Scientist: The target is an Rrf2 family transcriptional regulator from Olavius algarvensis associated proteobacterium Delta 3: MITQKTQYALRAIFELARHHGEGPIKVSEISHEQAIPLRFLEVILNKLRKGGYVRGKRGFEGGYFLIRPPKEIRLIDIIRQMDETIGPVHCLSLTSPRPCPLKGDCVFFPMWQEVRHSAMEIFSRTTIADLIEREAESKKGFPPVLPSE

The starting design is a 94-residue minibinder: DDEDEDEDEEFYYEVAEEIFDDENKPLFRLLRRAVKNDELIFAFLLLGEAAYEGDRRLFETTKEEAEYYIEELDEEEREAALKMLKILEKKLNQ

In silico complex, binder last:
Amino acid sequence: MITQKTQYALRAIFELARHHGEGPIKVSEISHEQAIPLRFLEVILNKLRKGGYVRGKRGFEGGYFLIRPPKEIRLIDIIRQMDETIGPVHCLSLTSPRPCPLKGDCVFFPMWQEVRHSAMEIFSRTTIADLIEREAESKKGFPPVLPSE
Amino acid sequence: DDEDEDEDEEFYYEVAEEIFDDENKPLFRLLRRAVKNDELIFAFLLLGEAAYEGDRRLFETTKEEAEYYIEELDEEEREAALKMLKILEKKLNQ
């Protein structure tokens, strides 16, 4: 399961990538466009800055901007930067496993590992540039197919 | 980087001042003193945001995250965290 913090981070990176090369974007604009609470966005952007994905600029015309090409930013890179530790089940995480309560006799563990592997494959092959392209395809009538939940 | 940790601590208290009412601000301060896990504290700030805004979906998702960390707490830390969670659940349901 991807945490809300990580989802906010992905949305923030996406917004900055939409304006890549256009100069700094105000934090309030990112907050508005991507529906991220402003107070939480500032912490998230600082963590992304430490990971080498964004840089801040001070002053009235300040804000944040992307310092890596969107095609070089994989979803898995951002997930790892946010220290994602929650997996599909309690005894698995996306970045580090936890001890199984059944101590290795769990018949479900191999199945959960397959779920985790499939998710990691998607995150590893999907770039922020791919998401920008997908947005362009949605303007051609690409339907929203993901259910709530 | 020790500077990053100091910035995060200041952030937590600033956000709590903006989210919580006067009744619950001291409870968050007690929670932070009892619980050192930063991921759980971030989750509680989001739970506060969700409860005060009435965002049930954000609350339930974040509660699942918080419960994940709560299971690893010692008894004193867990008691503080569960108390705060109950208070925020009550706030959400108003």

How does it sit on the target?

Colleague: Every structure and binding outcome here is a computational prediction, not a measurement. Binder helices 1 and 3 cover the target's Phe40 and Val43, using Phe11, Val15, Ile19, Phe42, Leu45 and Leu46. Around them, acidic binder residues pair with the target's Lys5, Arg39 and Lys50. Helix 4 reaches the target's Thr3, Gln4, His90 and Arg98.

Scientist: With that binder as the parent, what happens to binding in the Glu7Lys variant?

Colleague: It likely stays put. In helix 1, Glu7 only grazes the target's Asn46. Lysine brings a positive charge near the target's Arg49, while the binder's Tyr68 and Tyr69 gain contact with target Ile86. These effects may offset each other. The parent stays.

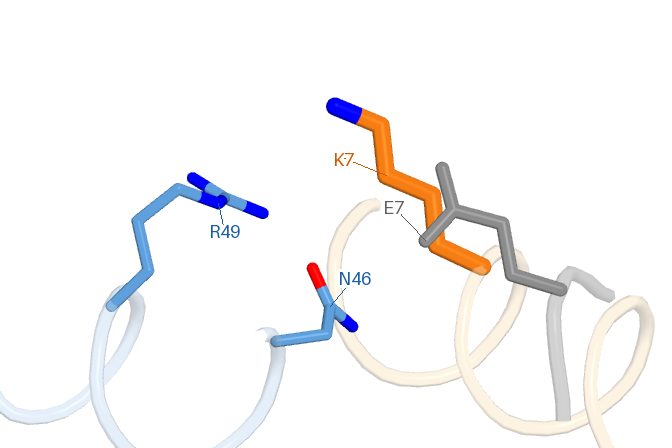
Glu7Lys is shown with the old side chain gray, the new one orange, and target Asn46 and Arg49 blue. Only one of the repeated predictions is pictured each time, with dashes for its possible hydrogen bonds; the text goes by what most predictions agree on, which may be fewer bonds.

Scientist: True or false: Phe11Tyr would boost the binder's affinity for the target.

Colleague: False; predicted affinity stays level. Phe11, in helix 1, rests against target Val43, and tyrosine also reaches the target's Glu42 and Asn46. The wider contact brings no clear benefit, so the change is left out.

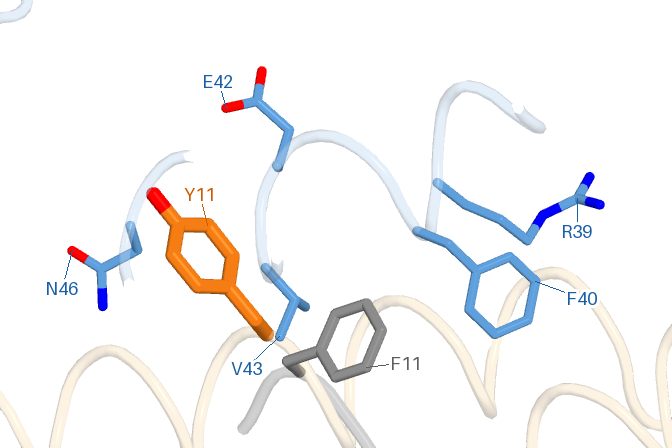
Phe11Tyr is shown with target Arg39, Phe40, Glu42, Val43 and Asn46.

Scientist: How would binding shift if the binder took on Glu65Lys?

Colleague: It is predicted to weaken. Glu65, in helix 4, lies against target Thr3 and hydrogen-bonds to the backbone of target Gln4. With lysine, the binder cannot be placed reliably. A carboxylate can accept a backbone hydrogen bond and lysine's amine cannot, which may explain the loss. Glu65 stays.

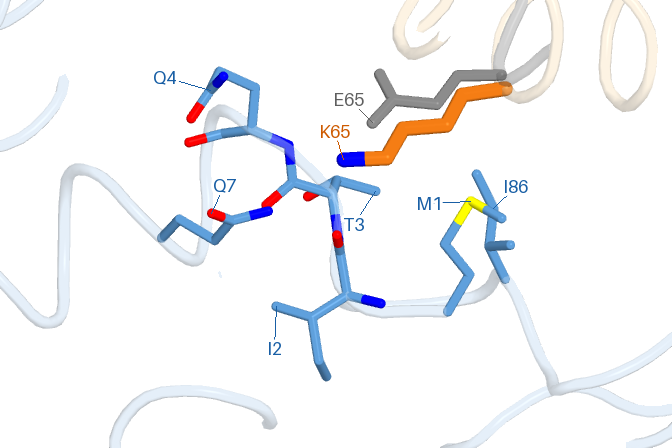
Glu65Lys is laid onto the parent's pose, near target Thr3, Gln4, Gln7 and Ile86.

Scientist: What happens to binding with Glu39Asn?

Colleague: It goes up in the prediction. Glu39, in helix 3, forms a salt bridge with target Lys5 but sits near the target's negatively charged Asp83. Neutral asparagine hydrogen-bonds to both, plausibly relieving repulsion. Salt bridges also appear from binder Asp38 to target Lys5 and Lys47, and from binder Glu71 to target Arg98. This variant becomes the parent.

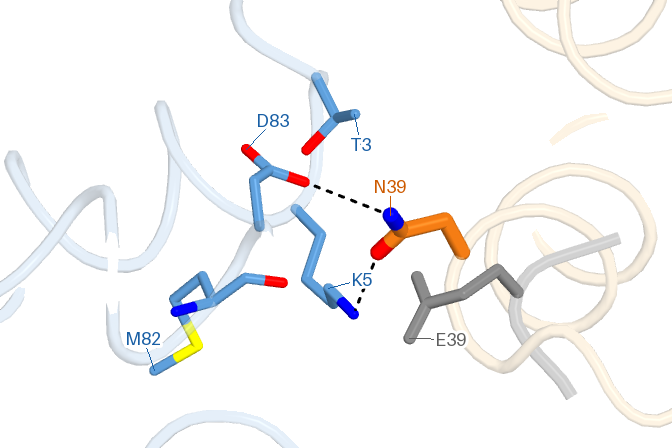
Glu39Asn is shown with target Thr3, Lys5, Met82 and Asp83.

Scientist: True or false: Leu46Lys would raise affinity.

Colleague: False; computed affinity goes down. Leu46, in helix 3, nestles against the target's Gln4, Tyr8 and Phe40. Lysine keeps only the Phe40 contact, and the binder sits differently. This largely aromatic patch probably accommodates a charge poorly, and Leu46 is retained.

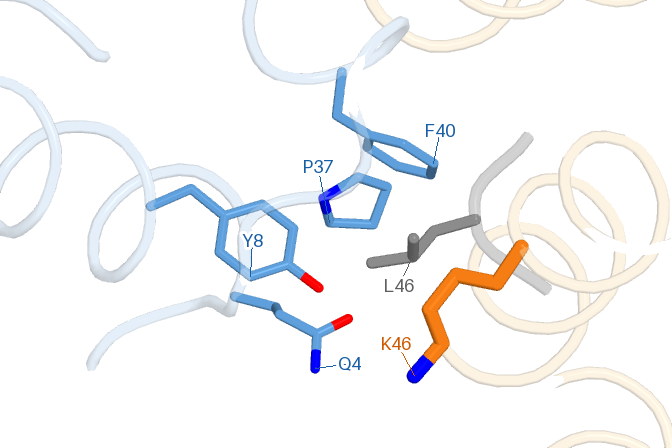
Leu46Lys is shown with target Gln4, Tyr8, Pro37 and Phe40.

Scientist: How would binding shift with Tyr12Lys?

Colleague: It would be expected to weaken. Tyr12, in helix 1, leans on target Val43, whereas lysine finds no lasting partner. Binder Phe11 gains contact with target Phe40, but the binder's Glu7 and Asp8 lose salt bridges to target Arg49 and Lys50, and its Ile19 loses touch with target Arg39. The ring may help seat the whole helix, and it stays.

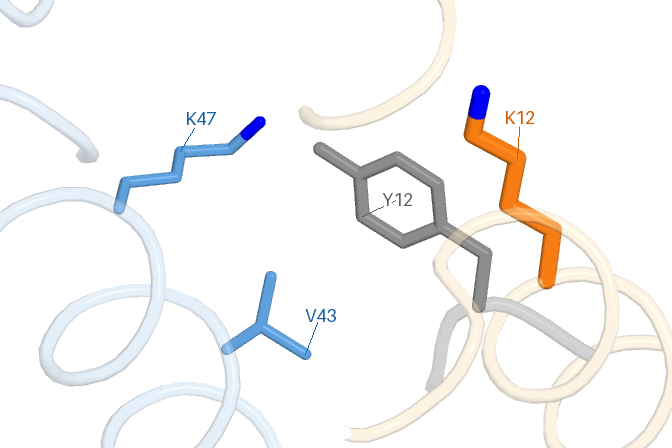
Tyr12Lys is shown with target Val43 and Lys47.

Scientist: What happens to binding in the Glu72Gln variant?

Colleague: Predicted binding holds steady. In this parent, Glu72 in helix 4 only brushes the target's His90 and Ser96, and glutamine just brushes His90. Binder Glu71 loses its salt bridge to target Arg98 at no evident cost. The parent is unchanged.

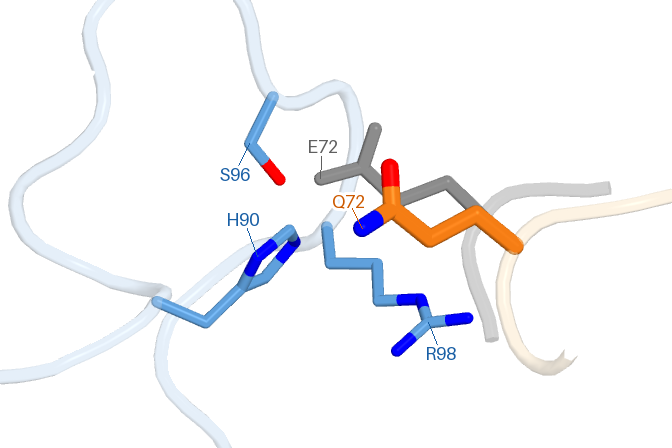
Glu72Gln is shown with target His90, Ser96 and Arg98.

Scientist: True or false: Glu49Tyr would boost affinity.

Colleague: True, modelled affinity goes up. Glu49, in helix 3, forms a salt bridge with target Arg39 and touches target Phe40. Tyrosine gives up the bridge and lies against both Pro37 and Phe40 of the target, suggesting that a ring suits this nonpolar surface better. Binder Glu18 also gains packing against target Arg39, while binder Ile19 loses it. The new parent carries Glu39Asn+Glu49Tyr.

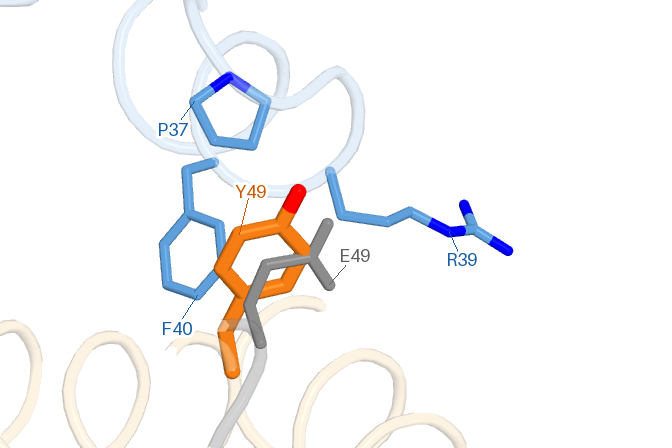
Glu49Tyr is shown with target Pro37, Arg39 and Phe40.

Scientist: How would binding shift if the binder took on Asp22Glu?

Colleague: No shift is predicted. Position 22 lies in a binder loop, where neither side chain keeps contact with the target, so the extra length presumably has nothing to act on. The change is not kept.

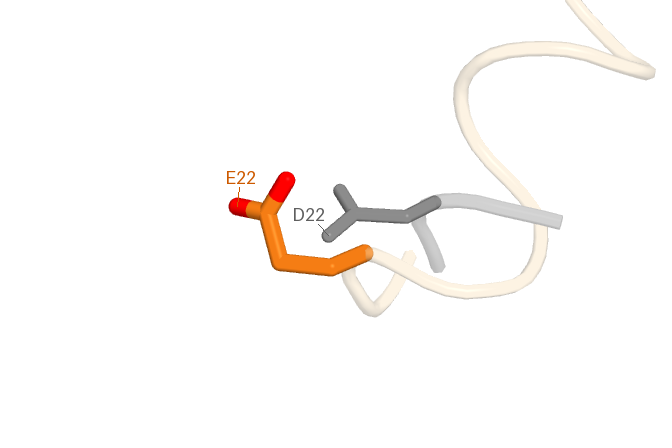
Asp22Glu is shown with no target residue close enough to draw.

Scientist: What happens to binding with Tyr69Asn?

Colleague: It is expected to stay put. Tyr69, in helix 4, touches target Thr3, and asparagine loses that contact. Binder Glu71 gains a hydrogen bond to target His90, which may compensate. The parent keeps Tyr69.

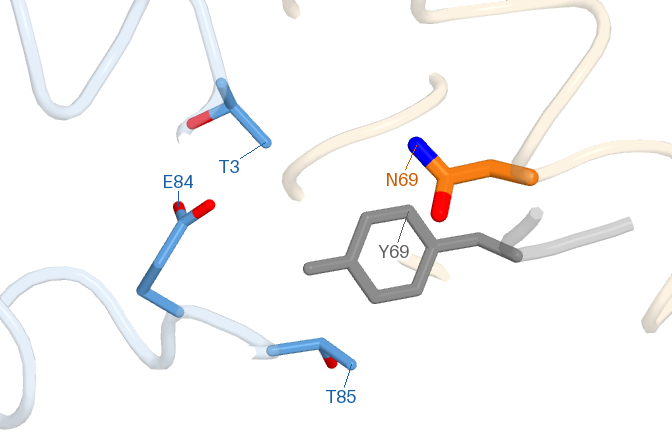
Tyr69Asn is shown with target Thr3, Glu84 and Thr85.

Scientist: True or false: Phe42Met would increase affinity.

Colleague: False; predicted affinity falls sharply. Phe42, in helix 3, fits among the target's Lys5, Tyr8, Phe40, Val43 and Ile44. With methionine, no dependable arrangement of the complex emerges. It is hydrophobic too, but a flexible chain probably cannot fill the space as a broad ring does. The change is dropped.

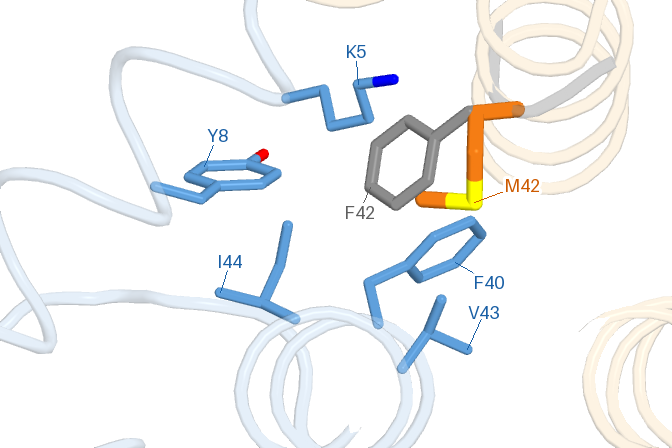
Phe42Met is laid onto the parent's pose, among target Lys5, Tyr8, Phe40, Val43 and Ile44.

Scientist: How would binding respond to Phe42Arg?

Colleague: It is predicted to weaken greatly. The binder's placement becomes uncertain, so there are no new contacts to trust. Arginine removes the ring and would put a positive charge in a mostly nonpolar pocket beside target Lys5, and both could hurt. The parent stands.

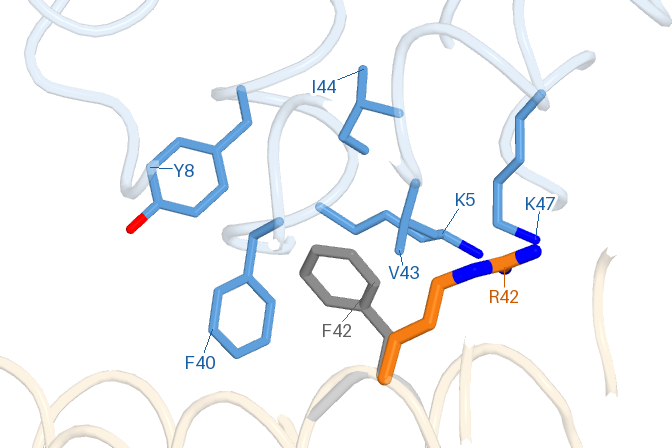
Phe42Arg is laid onto the parent's pose, among target Lys5, Tyr8, Phe40, Val43, Ile44 and Lys47.

Scientist: What happens to binding in the Phe42Val variant?

Colleague: Computed binding drops steeply, again without a reliable placement. Valine is nonpolar but probably too short to span the pocket. Together, these replacements suggest that the ring's size and shape matter beyond hydrophobicity alone. Phe42 stays.

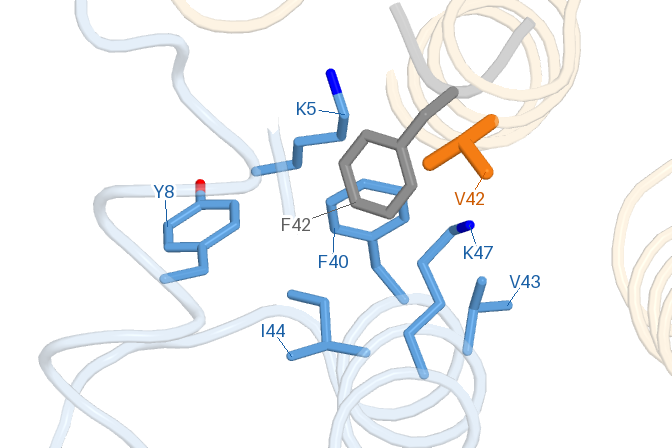
Phe42Val is shown with target Lys5, Tyr8, Phe40, Val43, Ile44 and Lys47.

Scientist: True or false: Phe11Val would boost affinity.

Colleague: False; modelled affinity stays level. In this parent, Phe11 touches the target's Val43 and Asn46, and valine keeps only Val43. Since tyrosine also makes little difference, aromatic bulk seems unimportant here. The parent remains the same.

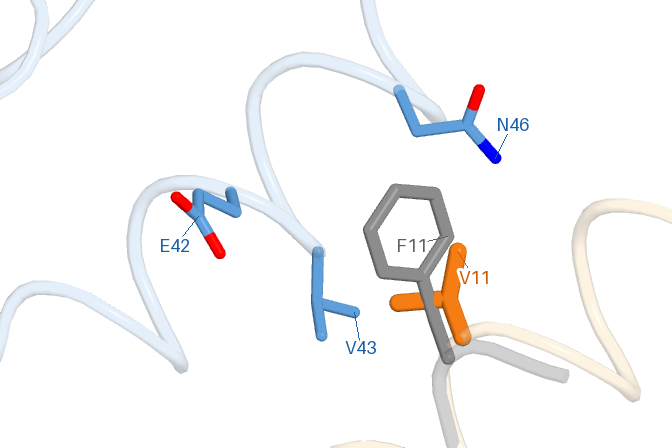
Phe11Val is shown with target Glu42, Val43 and Asn46.

Scientist: How would binding shift if the binder took on Phe11Glu?

Colleague: It is predicted to strengthen. Glutamate still lies against target Val43, turns the contact with target Asn46 into a hydrogen bond, and adds a salt bridge to target Arg39. Those polar partnerships probably supply what phenylalanine, tyrosine and valine do not. The change is carried forward.

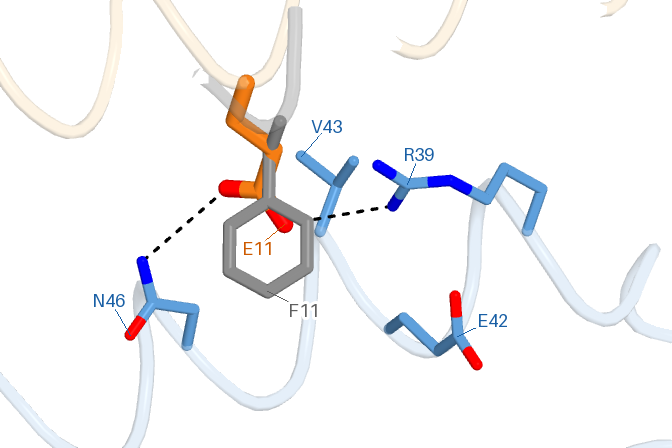
Phe11Glu is shown with target Arg39, Glu42, Val43 and Asn46.

Scientist: Which design comes out best overall?

Colleague: Glu39Asn+Glu49Tyr+Phe11Glu, which has a confidently modelled interface and is predicted to bind far better than the starting design: DDEDEDEDEEEYYEVAEEIFDDENKPLFRLLRRAVKNDNLIFAFLLLGYAAYEGDRRLFETTKEEAEYYIEELDEEEREAALKMLKILEKKLNQ

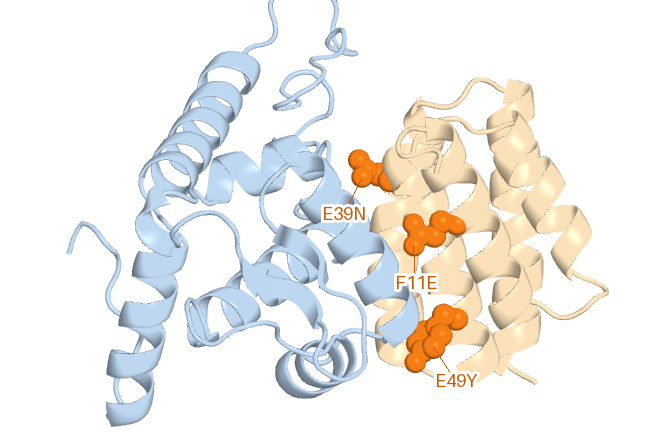
The final complex shows the target pale blue and the binder pale orange, with the Phe11Glu, Glu39Asn and Glu49Tyr side chains as orange spheres.

Scientist: What does this target want from a binder?

Colleague: The predictions favor a nonpolar core over the target's Tyr8, Phe40 and Val43. On the binder, that means phenylalanine at 42 above all, leucine at 46, and tyrosine at 49 to reach target Pro37. They also favor keeping binder Tyr12, which hydrogen-bonds to target Lys47 in the final design, and binder Glu65, which meets the backbone of target Gln4.

At the rim, they favor matching the local charges: glutamate at binder position 11 for target Arg39 and Asn46, and neutral asparagine at binder position 39, between target Lys5 and Asp83. The changes tried at binder positions 7, 22, 69 and 72 make little predicted difference. The ones to avoid are lysine at 12, 46 or 65 and, most of all, methionine, arginine or valine at 42.